# Reading an antibody interface with a thioredoxin-like protein

The target is a thioredoxin-like protein from Hyphomicrobiales, possibly one domain of a larger protein. The site spans a strand, a loop and a helix that offers both acidic and hydrophobic side chains, along with a second acidic patch nearby.

Target sequence: MRAMAAELIVFERDGCPWCQRWNREVGAVYDKTDEAKRLPLRRVNLDRGTAQGLRLDMPVRFTPTFVVVDQDREVGRITGYINDDTFWGLLGTLIAKLPPPVAESSVSAIQR

Starting antibody Fv: VH: EVQLVESGGGLVQPGGSLRLSCAASGFELELYFIHWVRQAPGKGLEWVASIVLGYDIISYADSVKGRFTISADTSKNTAYLQMNSLRAEDTAVYYCARSRRYGLAYWGQGTLVTVSS VL: DIQMTQSPSSLSASVGDRVTITCRASQSVSARLAWYQQKPGKAPKLLIYSATKLQSGVPSRFSGSRSGTDFTLTISSLQPEDFATYYCQQYFGGPGTFGQGTKVEIK

This is the structural model for those sequences.
Amino acid sequence: MRAMAAELIVFERDGCPWCQRWNREVGAVYDKTDEAKRLPLRRVNLDRGTAQGLRLDMPVRFTPTFVVVDQDREVGRITGYINDDTFWGLLGTLIAKLPPPVAESSVSAIQR
Amino acid sequence: EVQLVESGGGLVQPGGSLRLSCAASGFELELYFIHWVRQAPGKGLEWVASIVLGYDIISYADSVKGRFTISADTSKNTAYLQMNSLRAEDTAVYYCARSRRYGLAYWGQGTLVTVSS
Amino acid sequence: DIQMTQSPSSLSASVGDRVTITCRASQSVSARLAWYQQKPGKAPKLLIYSATKLQSGVPSRFSGSRSGTDFTLTISSLQPEDFATYYCQQYFGGPGTFGQGTKVEIK
Repeated sequence: MRAMAAELIVFERDGCPWCQRWNREVGAVYDKTDEAKRLPLRRVNLDRGTAQGLRLDMPVRFTPTFVVVDQDREVGRITGYINDDTFWGLLGTLIAKLPPPVAESSVSAIQR
Repeated sequence: EVQLVESGGGLVQPGGSLRLSCAASGFELELYFIHWVRQAPGKGLEWVASIVLGYDIISYADSVKGRFTISADTSKNTAYLQMNSLRAEDTAVYYCARSRRYGLAYWGQGTLVTVSS
Repeated sequence: DIQMTQSPSSLSASVGDRVTITCRASQSVSARLAWYQQKPGKAPKLLIYSATKLQSGVPSRFSGSRSGTDFTLTISSLQPEDFATYYCQQYFGGPGTFGQGTKVEIK
């Protein structure tokens, strides 16, 4: 049985300056964020592999490229990295396209 | 210091057109979300449109889609809101704001648009 | 769309009172919620960001809290300059939806 969770996929390459900048500013702390709880990060290095089992709307041609997938199907993407403020804003708009998380109903029993 | 200054508001008849400007200083406008937020007299805040020019991404509220166009000119570091087919319910103070991860930290002073016969 | 239900619509209070304003999001917005103060004729002013963090220059009598999708702005001891309208805003997904506002008036 396989969990059909949404995830964020970052496509990167070795020696990519904007990939390195994103990793310093966002990637280093991403797993600690509320966004990561909704969208666990998956890394694909185009120099060392391919994005098997994903139905992308188009090939990835730039690095970094960020793709939100749900049930292995692309929901949307962010091509390139400019700064952390804009990255988080764009990711937020993609998260808004996802269905509400189901697990939150099981937490309601922790009433105040 | 980050500043946003709106201009171009005024009195216009229903069905008319008006173009608002948001002049930015202290940052490169194309690198950030720029929003237009309006407030009808005595009412609350309503998001109208957003642009991130560096990603070529634009979005509109349903109430203005097809009538309003947001754009930006990097050489002037200025965003614009072209408002066509204006209606009385478009009467409001229009604010330009820059978002960041922490909400709308930077606001202009607003410019009043009045749509009346 | 993420709807923000703000309450109360208005309240009357005296200088020195503890004031509490709430917002409920229709779904999770994580901690991506802001509180604004607006005085007549002025642009909104950011008070609280990330649900609980105080913006620079804002007095410490203002505080924010979060429990799931419920968010609270508290003014611990109301001052004369605090009579204003307050708005919450989610900025996690979509175009940044606002609550309808809470007017705080002098009793």

Numbering is sequential along each chain, with no antibody scheme applied. All structures and all verdicts on binding are computed, and none has been checked by experiment.

At the outset, heavy-chain Leu31, Phe33 and Tyr55 lie along the target's stretch from Ile78 to Leu90. Arginines from both antibody chains pair with the target's Asp34, Glu35 and Asp85. Each step is compared with the parent sequence, meaning the best design so far.

## Step 1: heavy-chain p.Leu31Met and p.Tyr55Ile

What happens with methionine in CDR-H1 and a branched aliphatic side chain in CDR-H2?

Result: Predicted binding is weaker, and the parent sequence stays. Leu31 touches the target's Ile82 and hydrogen-bonds through its backbone to Asn83 and Thr86. Tyr55 rests on Ile78, Ile82, Thr86 and Leu90, and bonds to the backbone of Gly80 and Ile82. The variant cannot be placed reliably. Isoleucine lacks tyrosine's reach and hydroxyl, but either change could be responsible.

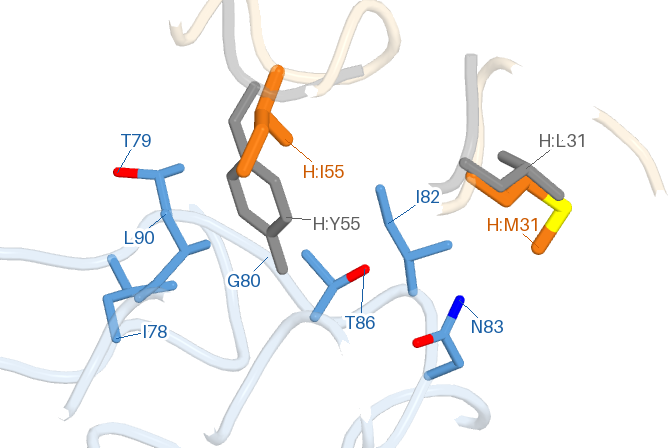
Heavy-chain p.Tyr55Ile and p.Leu31Met near the target's Ile78, Ile82, Asn83 and Leu90, with old side chains gray, new ones orange and target residues blue. Only one of the repeated predictions is pictured each time, with dashes for its possible hydrogen bonds; the description keeps to bonds found in a majority of the models.

## Step 2: heavy-chain p.Arg100Lys

Does it matter which basic residue occupies this CDR-H3 position?

Result: The change is expected to help greatly, and Lys100 enters the parent sequence. Arg100 forms a salt bridge with the target's Asp85, whereas lysine only rests against it. Meanwhile, heavy-chain Tyr102 gains hydrogen bonds to Glu35 and the backbone of Trp88. Light-chain Arg32 gives up its Glu35 salt bridge, and light-chain Phe92 leaves Ile95. The benefit may come from the loop settling differently around the slimmer lysine.

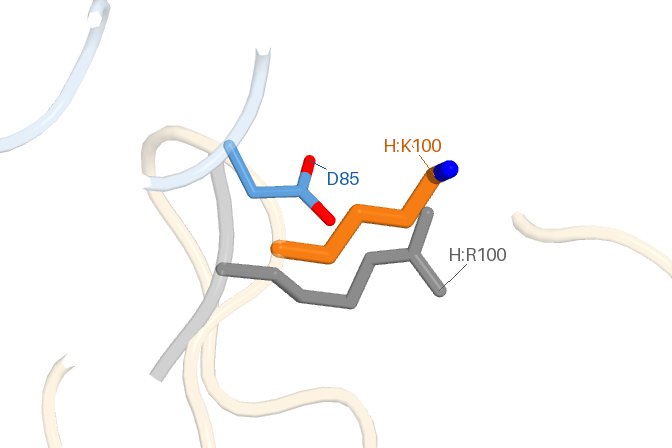
Heavy-chain p.Arg100Lys beside the target's Asp85.

## Step 3: heavy-chain p.Leu31Asn and light-chain p.Arg32Met

How does the design respond to an amide in CDR-H1 and one less charge in CDR-L1?

Result: Predicted binding is about the same, so neither change is kept. Asn31 preserves leucine's contact with the target's Ile82 and its backbone hydrogen bonds, which need no particular side chain. Met32 lies against Ile95 as arginine does. Elsewhere, heavy-chain Tyr32 gains contact with Asp85, and light-chain Arg66 loses its salt bridge to Asp34.

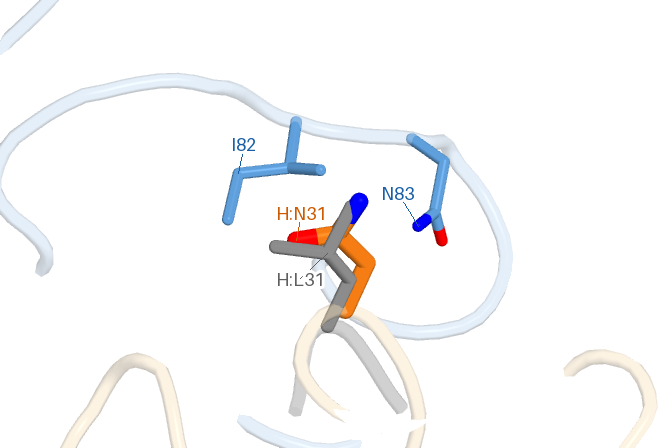
Heavy-chain p.Leu31Asn with the target's Ile82 and Asn83.

## Step 4: heavy-chain p.Tyr32Asp and p.Tyr55Ala

Can aspartate and alanine stand in for tyrosines in CDR-H1 and CDR-H2?

Result: The pair is predicted to destabilize the complex severely and is dropped. In the parent sequence, Tyr32 leans on the target's Asn83, while Tyr55 covers Ile78, Ile82 and Leu90. No dependable arrangement emerges for the variant. Alanine probably leaves that hydrophobic patch uncovered, and aspartate may be repelled by nearby Asp85.

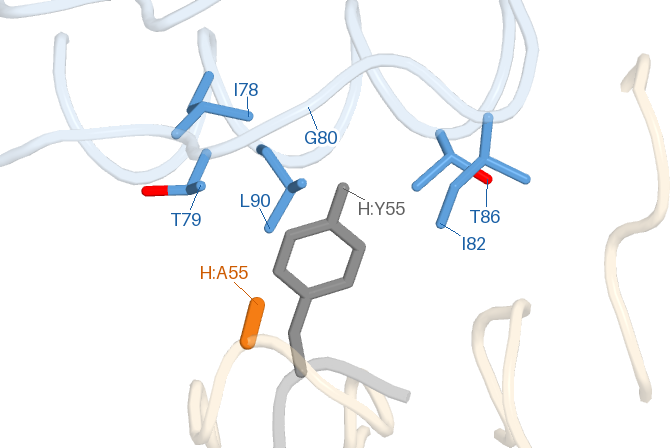
Heavy-chain p.Tyr55Ala with the target's Ile78, Ile82 and Leu90.

## Step 5: heavy-chain p.Tyr55Thr and p.Lys100Asn

What do smaller polar residues do in CDR-H2 and CDR-H3?

Result: Predicted binding is much weaker, and the parent sequence stands. The variant's position on the target is uncertain. Threonine has a hydroxyl but is probably too short to span the target's Ile78, Ile82 and Leu90, while asparagine removes a positive charge beside Asp85. Their effects cannot be separated.

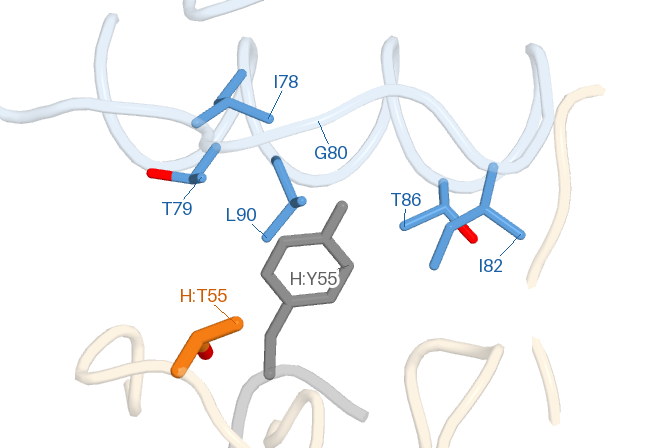
Heavy-chain p.Tyr55Thr facing the target's Ile78, Ile82 and Leu90.

## Step 6: heavy-chain p.Arg101Leu and light-chain p.Arg32Trp

What follows when arginines in CDR-H3 and CDR-L1 become hydrophobic?

Result: These changes are expected to hurt badly and are discarded. Leu101 retains arginine's contact with the target's Trp88 and its backbone hydrogen bond to Asp85, but cannot form the salt bridge to Glu35. Trp32 keeps the Ile95 contact and adds a hydrogen bond to Glu35. This neutral partner, even with extra hydrophobic contact elsewhere, may be a poor substitute for the charge pair.

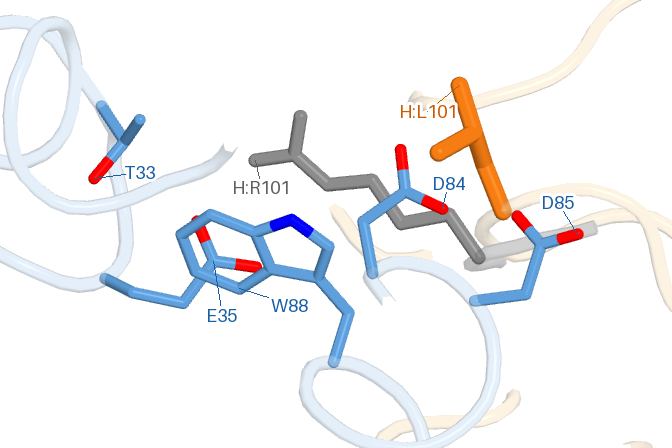
Heavy-chain p.Arg101Leu among the target's Glu35, Asp85 and Trp88.

## Step 7: heavy-chain p.Arg101Phe and light-chain p.Ala31Val

How does an aromatic ring in CDR-H3 fare alongside a bulkier CDR-L1 residue?

Result: Predicted binding is far weaker, so the parent sequence is retained. Phe101 keeps the backbone bond to the target's Asp85 but loses both Glu35 and Trp88. Val31 has no lasting contact, where alanine grazes Asp34. The antibody shifts, and heavy-chain Tyr102 lets go of Glu35. Light-chain Arg32 takes over contacts with Glu35 and Trp88, apparently without making up the loss.

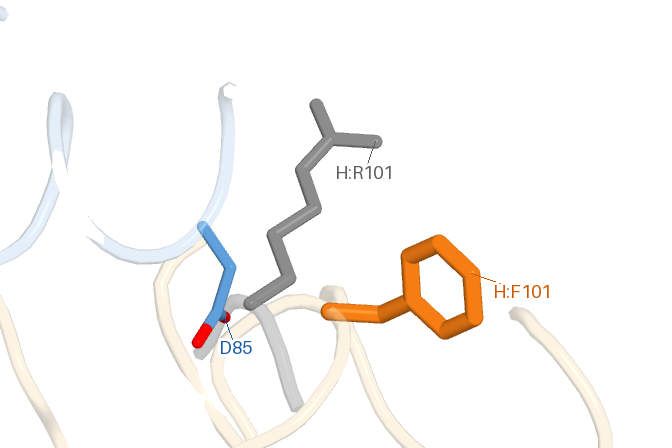
Heavy-chain p.Arg101Phe near the target's Asp85, with the old binder superimposed on the new pose.

## Step 8: heavy-chain p.Tyr32Gly and p.Tyr102Leu

What if tyrosines in CDR-H1 and CDR-H3 give way to glycine and leucine?

Result: The combination is predicted to destabilize the complex strongly and is set aside. Gly32 loses the target's Asn83 and only brushes Thr86. Leu102 still meets Trp88, but without a hydroxyl or ring it loses tyrosine's other contacts, including the bonds to Glu35 and the Trp88 backbone. The antibody moves, and heavy-chain Arg101 also releases Glu35 and Trp88, suggesting that these CDR-H3 neighbors support each other.

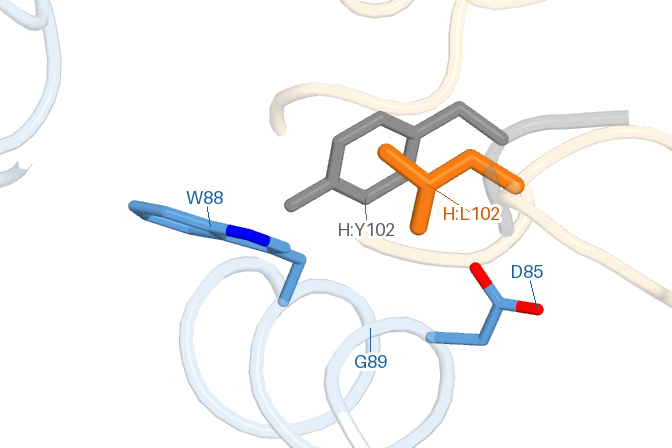
Heavy-chain p.Tyr102Leu near the target's Asp85, Trp88 and Gly89, with the old binder overlaid on the new pose.

## Step 9: heavy-chain p.Tyr32Asp and p.Tyr55Phe

What happens when aspartate in CDR-H1 accompanies phenylalanine in CDR-H2?

Result: Predicted binding is much weaker, and both changes are left behind. The model finds no convincing placement, although phenylalanine could in principle cover the target's Ile78, Ile82 and Leu90. Asp32, shared with step 4, is a suspect because it replaces the ring against Asn83 with an acid. The missing hydroxyl at position 55 may also matter.

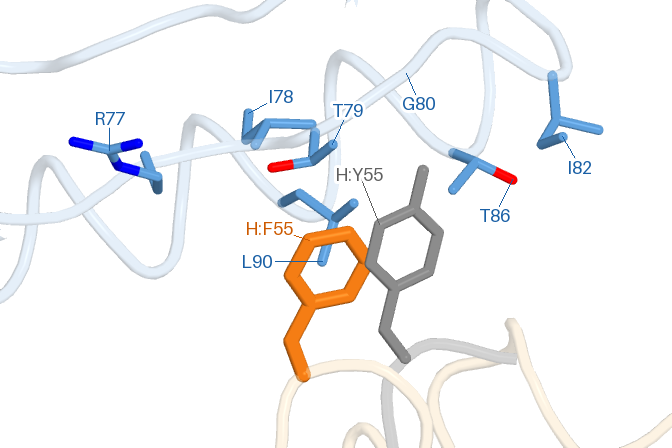
Heavy-chain p.Tyr55Phe with the target's Ile78, Gly80, Ile82 and Leu90.

## Step 10: heavy-chain p.Tyr32Phe and p.Tyr102Glu

How does the interface take phenylalanine in CDR-H1 and an acid in CDR-H3?

Result: The pair is expected to hurt considerably, leaving the parent sequence in place. Phe32 only skims the target's Asn83, Asp85 and Thr86. Glu102 holds none of tyrosine's contacts, plausibly because Glu35 repels it. As in step 8, the antibody shifts and heavy-chain Arg101 loses Glu35 and Trp88, although light-chain Arg32 now pairs with Glu35.

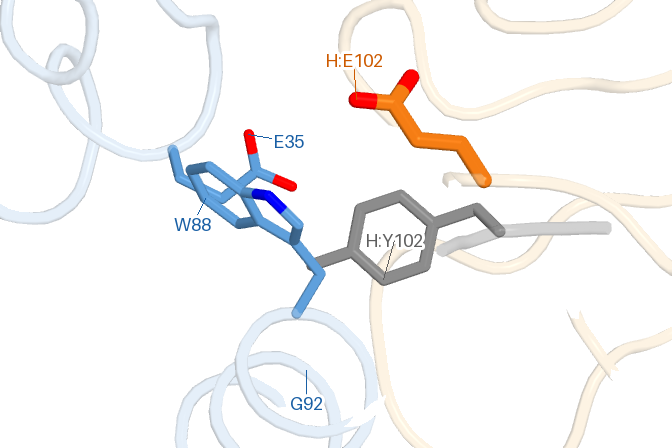
Heavy-chain p.Tyr102Glu with the target's Glu35, Trp88 and Gly92.

## Step 11: heavy-chain p.Val52Leu and p.Ser99Gln

What do longer side chains do at these CDR-H2 and CDR-H3 positions?

Result: Predicted binding is stronger, and both changes join the parent sequence. Valine scarcely reaches the target's Thr86 and Leu90, whereas leucine sits against both. Gln99 stays marginal, grazing Gly89 as well as the Asp85 that serine brushes. Heavy-chain Tyr55 gains a hydrogen bond to the Thr79 backbone. Better filling by leucine is a plausible explanation, though it is not tested alone.

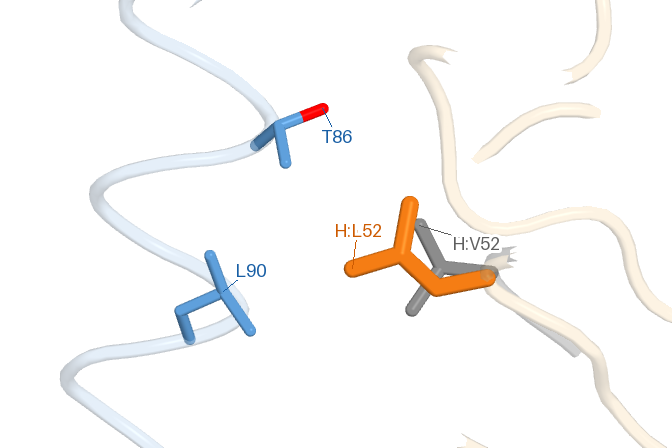
Heavy-chain p.Val52Leu beside the target's Thr86 and Leu90.

## Step 12: heavy-chain p.Leu31Asp and light-chain p.Arg32Met

What comes of pairing aspartate in CDR-H1 with methionine in CDR-L1?

Result: Together they are predicted to stabilize the complex, and both are carried forward. Asp31 keeps leucine's contacts with the target's Ile82, Asn83 and Thr86. Met32 touches Gly92 in addition to Ile95, a surface that suits a flexible, nonpolar side chain. The same methionine appears in the neutral step 3, with a different partner and parent sequence, so neither change can claim the gain.

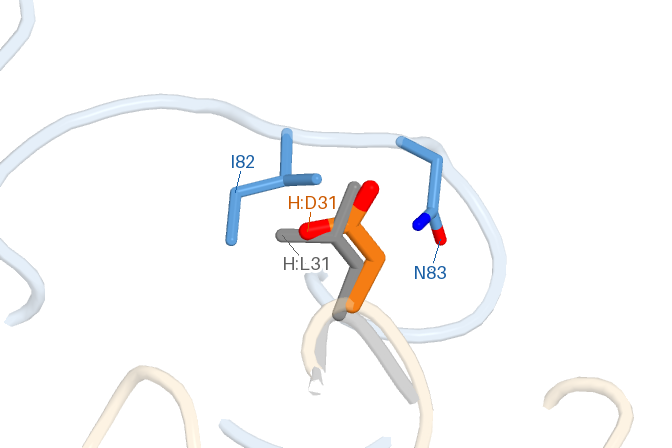
Heavy-chain p.Leu31Asp next to the target's Ile82 and Asn83.

## Step 13: heavy-chain p.Arg101Gly and light-chain p.Gly94Leu

What if CDR-H3 loses a side chain while CDR-L3 gains one?

Result: Predicted binding is far weaker, and the variant is dropped. Gly101 cannot bridge to the target's Glu35 and hardly meets Trp88. Leu94 finds no stable contact, where glycine lightly touches Thr93. Every replacement of Arg101 so far loses the salt bridge, which points to its importance, though each has a companion change.

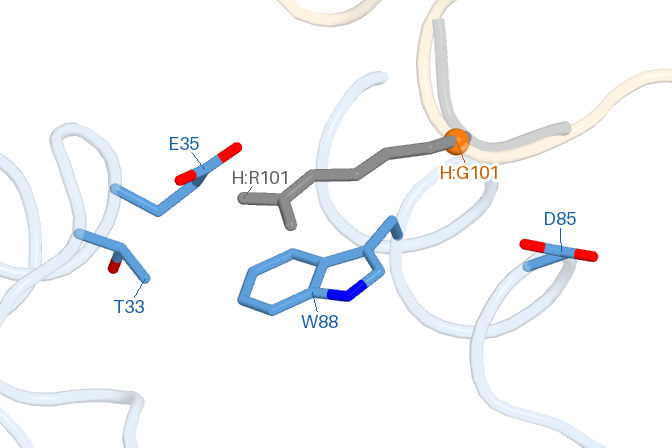
Heavy-chain p.Arg101Gly with the target's Glu35, Asp85 and Trp88.

## Step 14: heavy-chain p.Tyr55Arg

Can arginine take the place of the CDR-H2 tyrosine?

Result: The change is expected to make little difference, so tyrosine stays. Arginine keeps the contact with the target's Ile82 and the hydrogen bond to the Thr79 backbone, but loses Ile78, Leu90 and the Gly80 bond. Heavy-chain Arg98 gains a salt bridge to Asp85, which may compensate. A long side chain ending in a hydrogen-bond donor seems able to serve here.

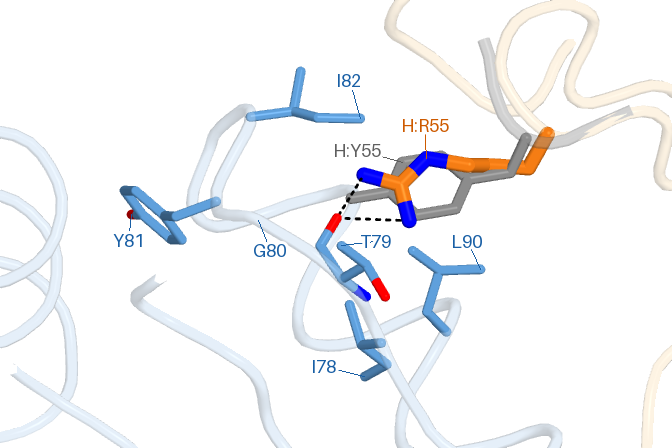
Heavy-chain p.Tyr55Arg near the target's Thr79, Gly80 and Ile82.

## Step 15: heavy-chain p.Phe33Asp and p.Leu52Glu

How do acids fare at these CDR-H1 and CDR-H2 positions?

Result: They are predicted to destabilize the complex greatly and are not kept. Phe33 covers the target's Gly89 and Leu90, and Leu52 covers Thr86 and Leu90. With the acids, no trustworthy binding position is found. Burying carboxylates against this largely nonpolar helix face would probably strip them of water without supplying a countercharge.

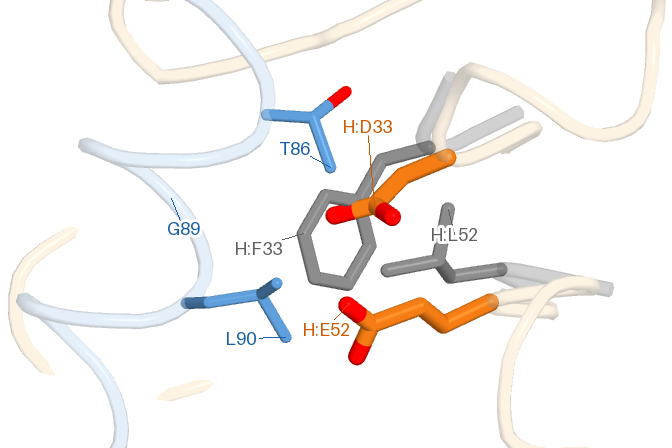
Heavy-chain p.Leu52Glu and p.Phe33Asp by the target's Thr86, Gly89 and Leu90, with the variant overlaid on the earlier design's pose.

## Step 16: heavy-chain p.Phe33Leu

Is leucine interchangeable with phenylalanine in CDR-H1?

Result: The change is expected to hurt, and phenylalanine remains. Leucine still touches the target's Gly89 but no longer reaches Leu90. This lone change suggests that hydrophobicity is not enough. Glycine leaves an open spot on the helix, and a broad ring can lie across it and reach the neighboring residue.

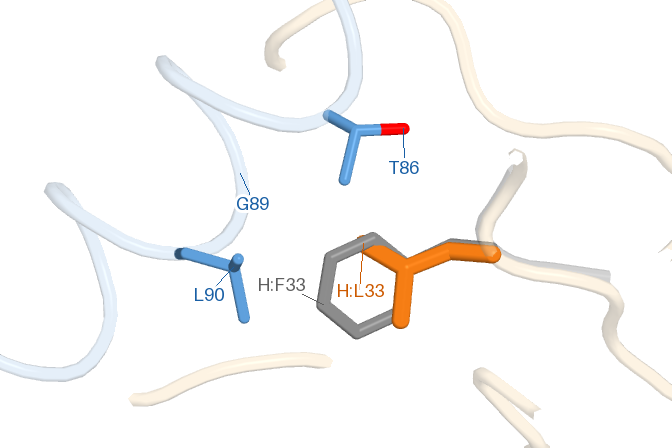
Heavy-chain p.Phe33Leu with the target's Thr86, Gly89 and Leu90.

## Step 17: heavy-chain p.Asp31Asn and light-chain p.Ala31Asn

What does asparagine do in both CDR-H1 and CDR-L1?

Result: Predicted binding is essentially unchanged, and the parent sequence stands. Heavy-chain Asn31 keeps aspartate's contacts with the target's Ile82, Asn83 and Thr86, suggesting that the charge is dispensable. Light-chain Asn31 trades alanine's contact with Asp34 for a hydrogen bond to Glu35.

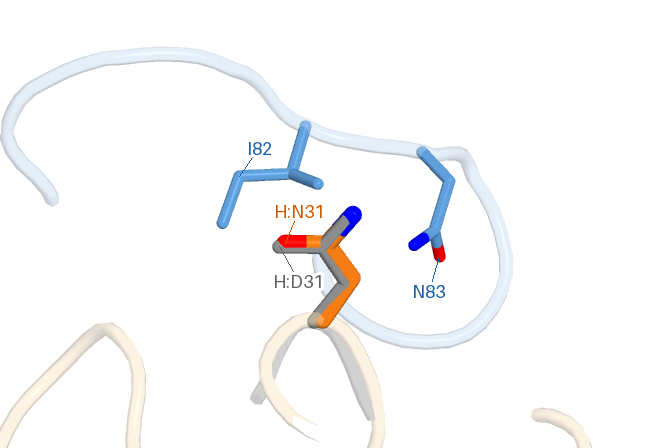
Heavy-chain p.Asp31Asn beside the target's Ile82 and Asn83.

## Step 18: heavy-chain p.Tyr55Glu and p.Tyr102Ile

What happens when glutamate and isoleucine replace tyrosines in CDR-H2 and CDR-H3?

Result: Predicted binding is much weaker, and neither change is adopted. Glu55 keeps only the target's Leu90, losing Ile78, Ile82 and the bonds to the Thr79 and Gly80 backbone. Ile102 merely grazes Glu35, giving up Trp88 and Gly92. Neither side chain can donate tyrosine's hydrogen bonds, and salt bridges gained elsewhere do not appear to compensate.

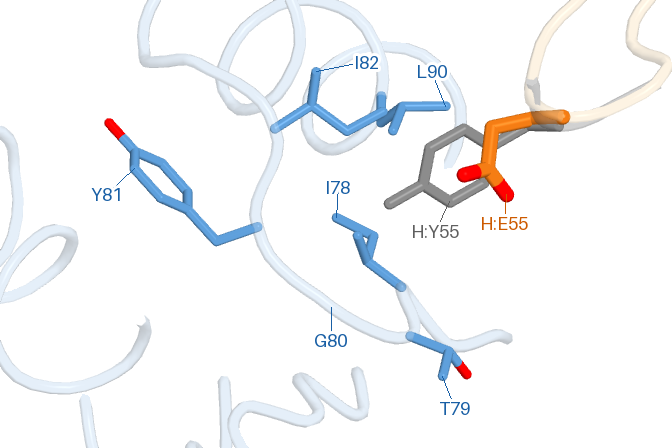
Heavy-chain p.Tyr55Glu with the target's Thr79, Gly80, Ile82 and Leu90.

## The resulting design

The best design overall comes from step 12. It carries heavy-chain p.Leu31Asp, p.Val52Leu, p.Ser99Gln and p.Arg100Lys, plus light-chain p.Arg32Met. Its interface is modelled with confidence, and its predicted binding is far stronger than that of the starting antibody.

Final sequence: VH: EVQLVESGGGLVQPGGSLRLSCAASGFELEDYFIHWVRQAPGKGLEWVASILLGYDIISYADSVKGRFTISADTSKNTAYLQMNSLRAEDTAVYYCARQKRYGLAYWGQGTLVTVSS VL: DIQMTQSPSSLSASVGDRVTITCRASQSVSAMLAWYQQKPGKAPKLLIYSATKLQSGVPSRFSGSRSGTDFTLTISSLQPEDFATYYCQQYFGGPGTFGQGTKVEIK

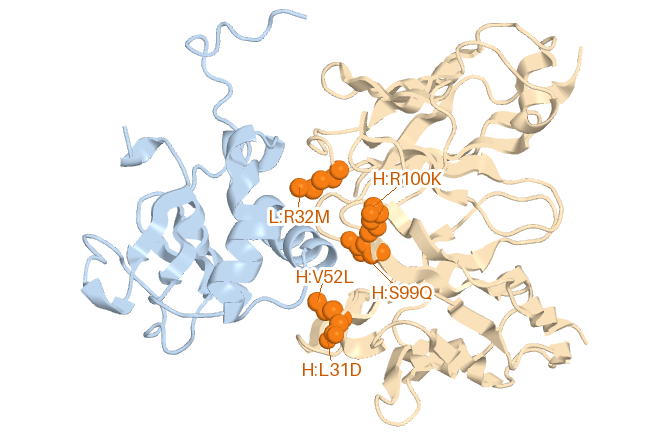
The whole final complex, with the target pale blue, the binder pale orange and side chains that differ from the start as orange spheres.

## What this target wants from a binder

The predictions favor nonpolar cover over the target's Thr86, Gly89 and Leu90, supplied by a ring at heavy-chain position 33 and leucine at 52. At heavy-chain 55 they favor a long hydrogen-bond donor, tyrosine or arginine, that reaches Ile82 and the backbone around Thr79.

Around the target's Glu35 and Trp88, they favor heavy-chain Arg101 and Tyr102, which combine polar bonds with close packing. Beside Asp85, heavy-chain Lys100 is clearly preferred to arginine. Heavy-chain 31 bonds through its backbone and accepts leucine, asparagine or aspartate, while light-chain Met32 suits Gly92 and Ile95.

The predictions disfavor acids at heavy-chain 32, 33, 52, 55 and 102, short side chains at 55, and replacing Tyr32, Arg101 or Tyr102, though these warnings all rest on paired changes. Shrinking heavy-chain Phe33 to leucine is expected to hurt even on its own.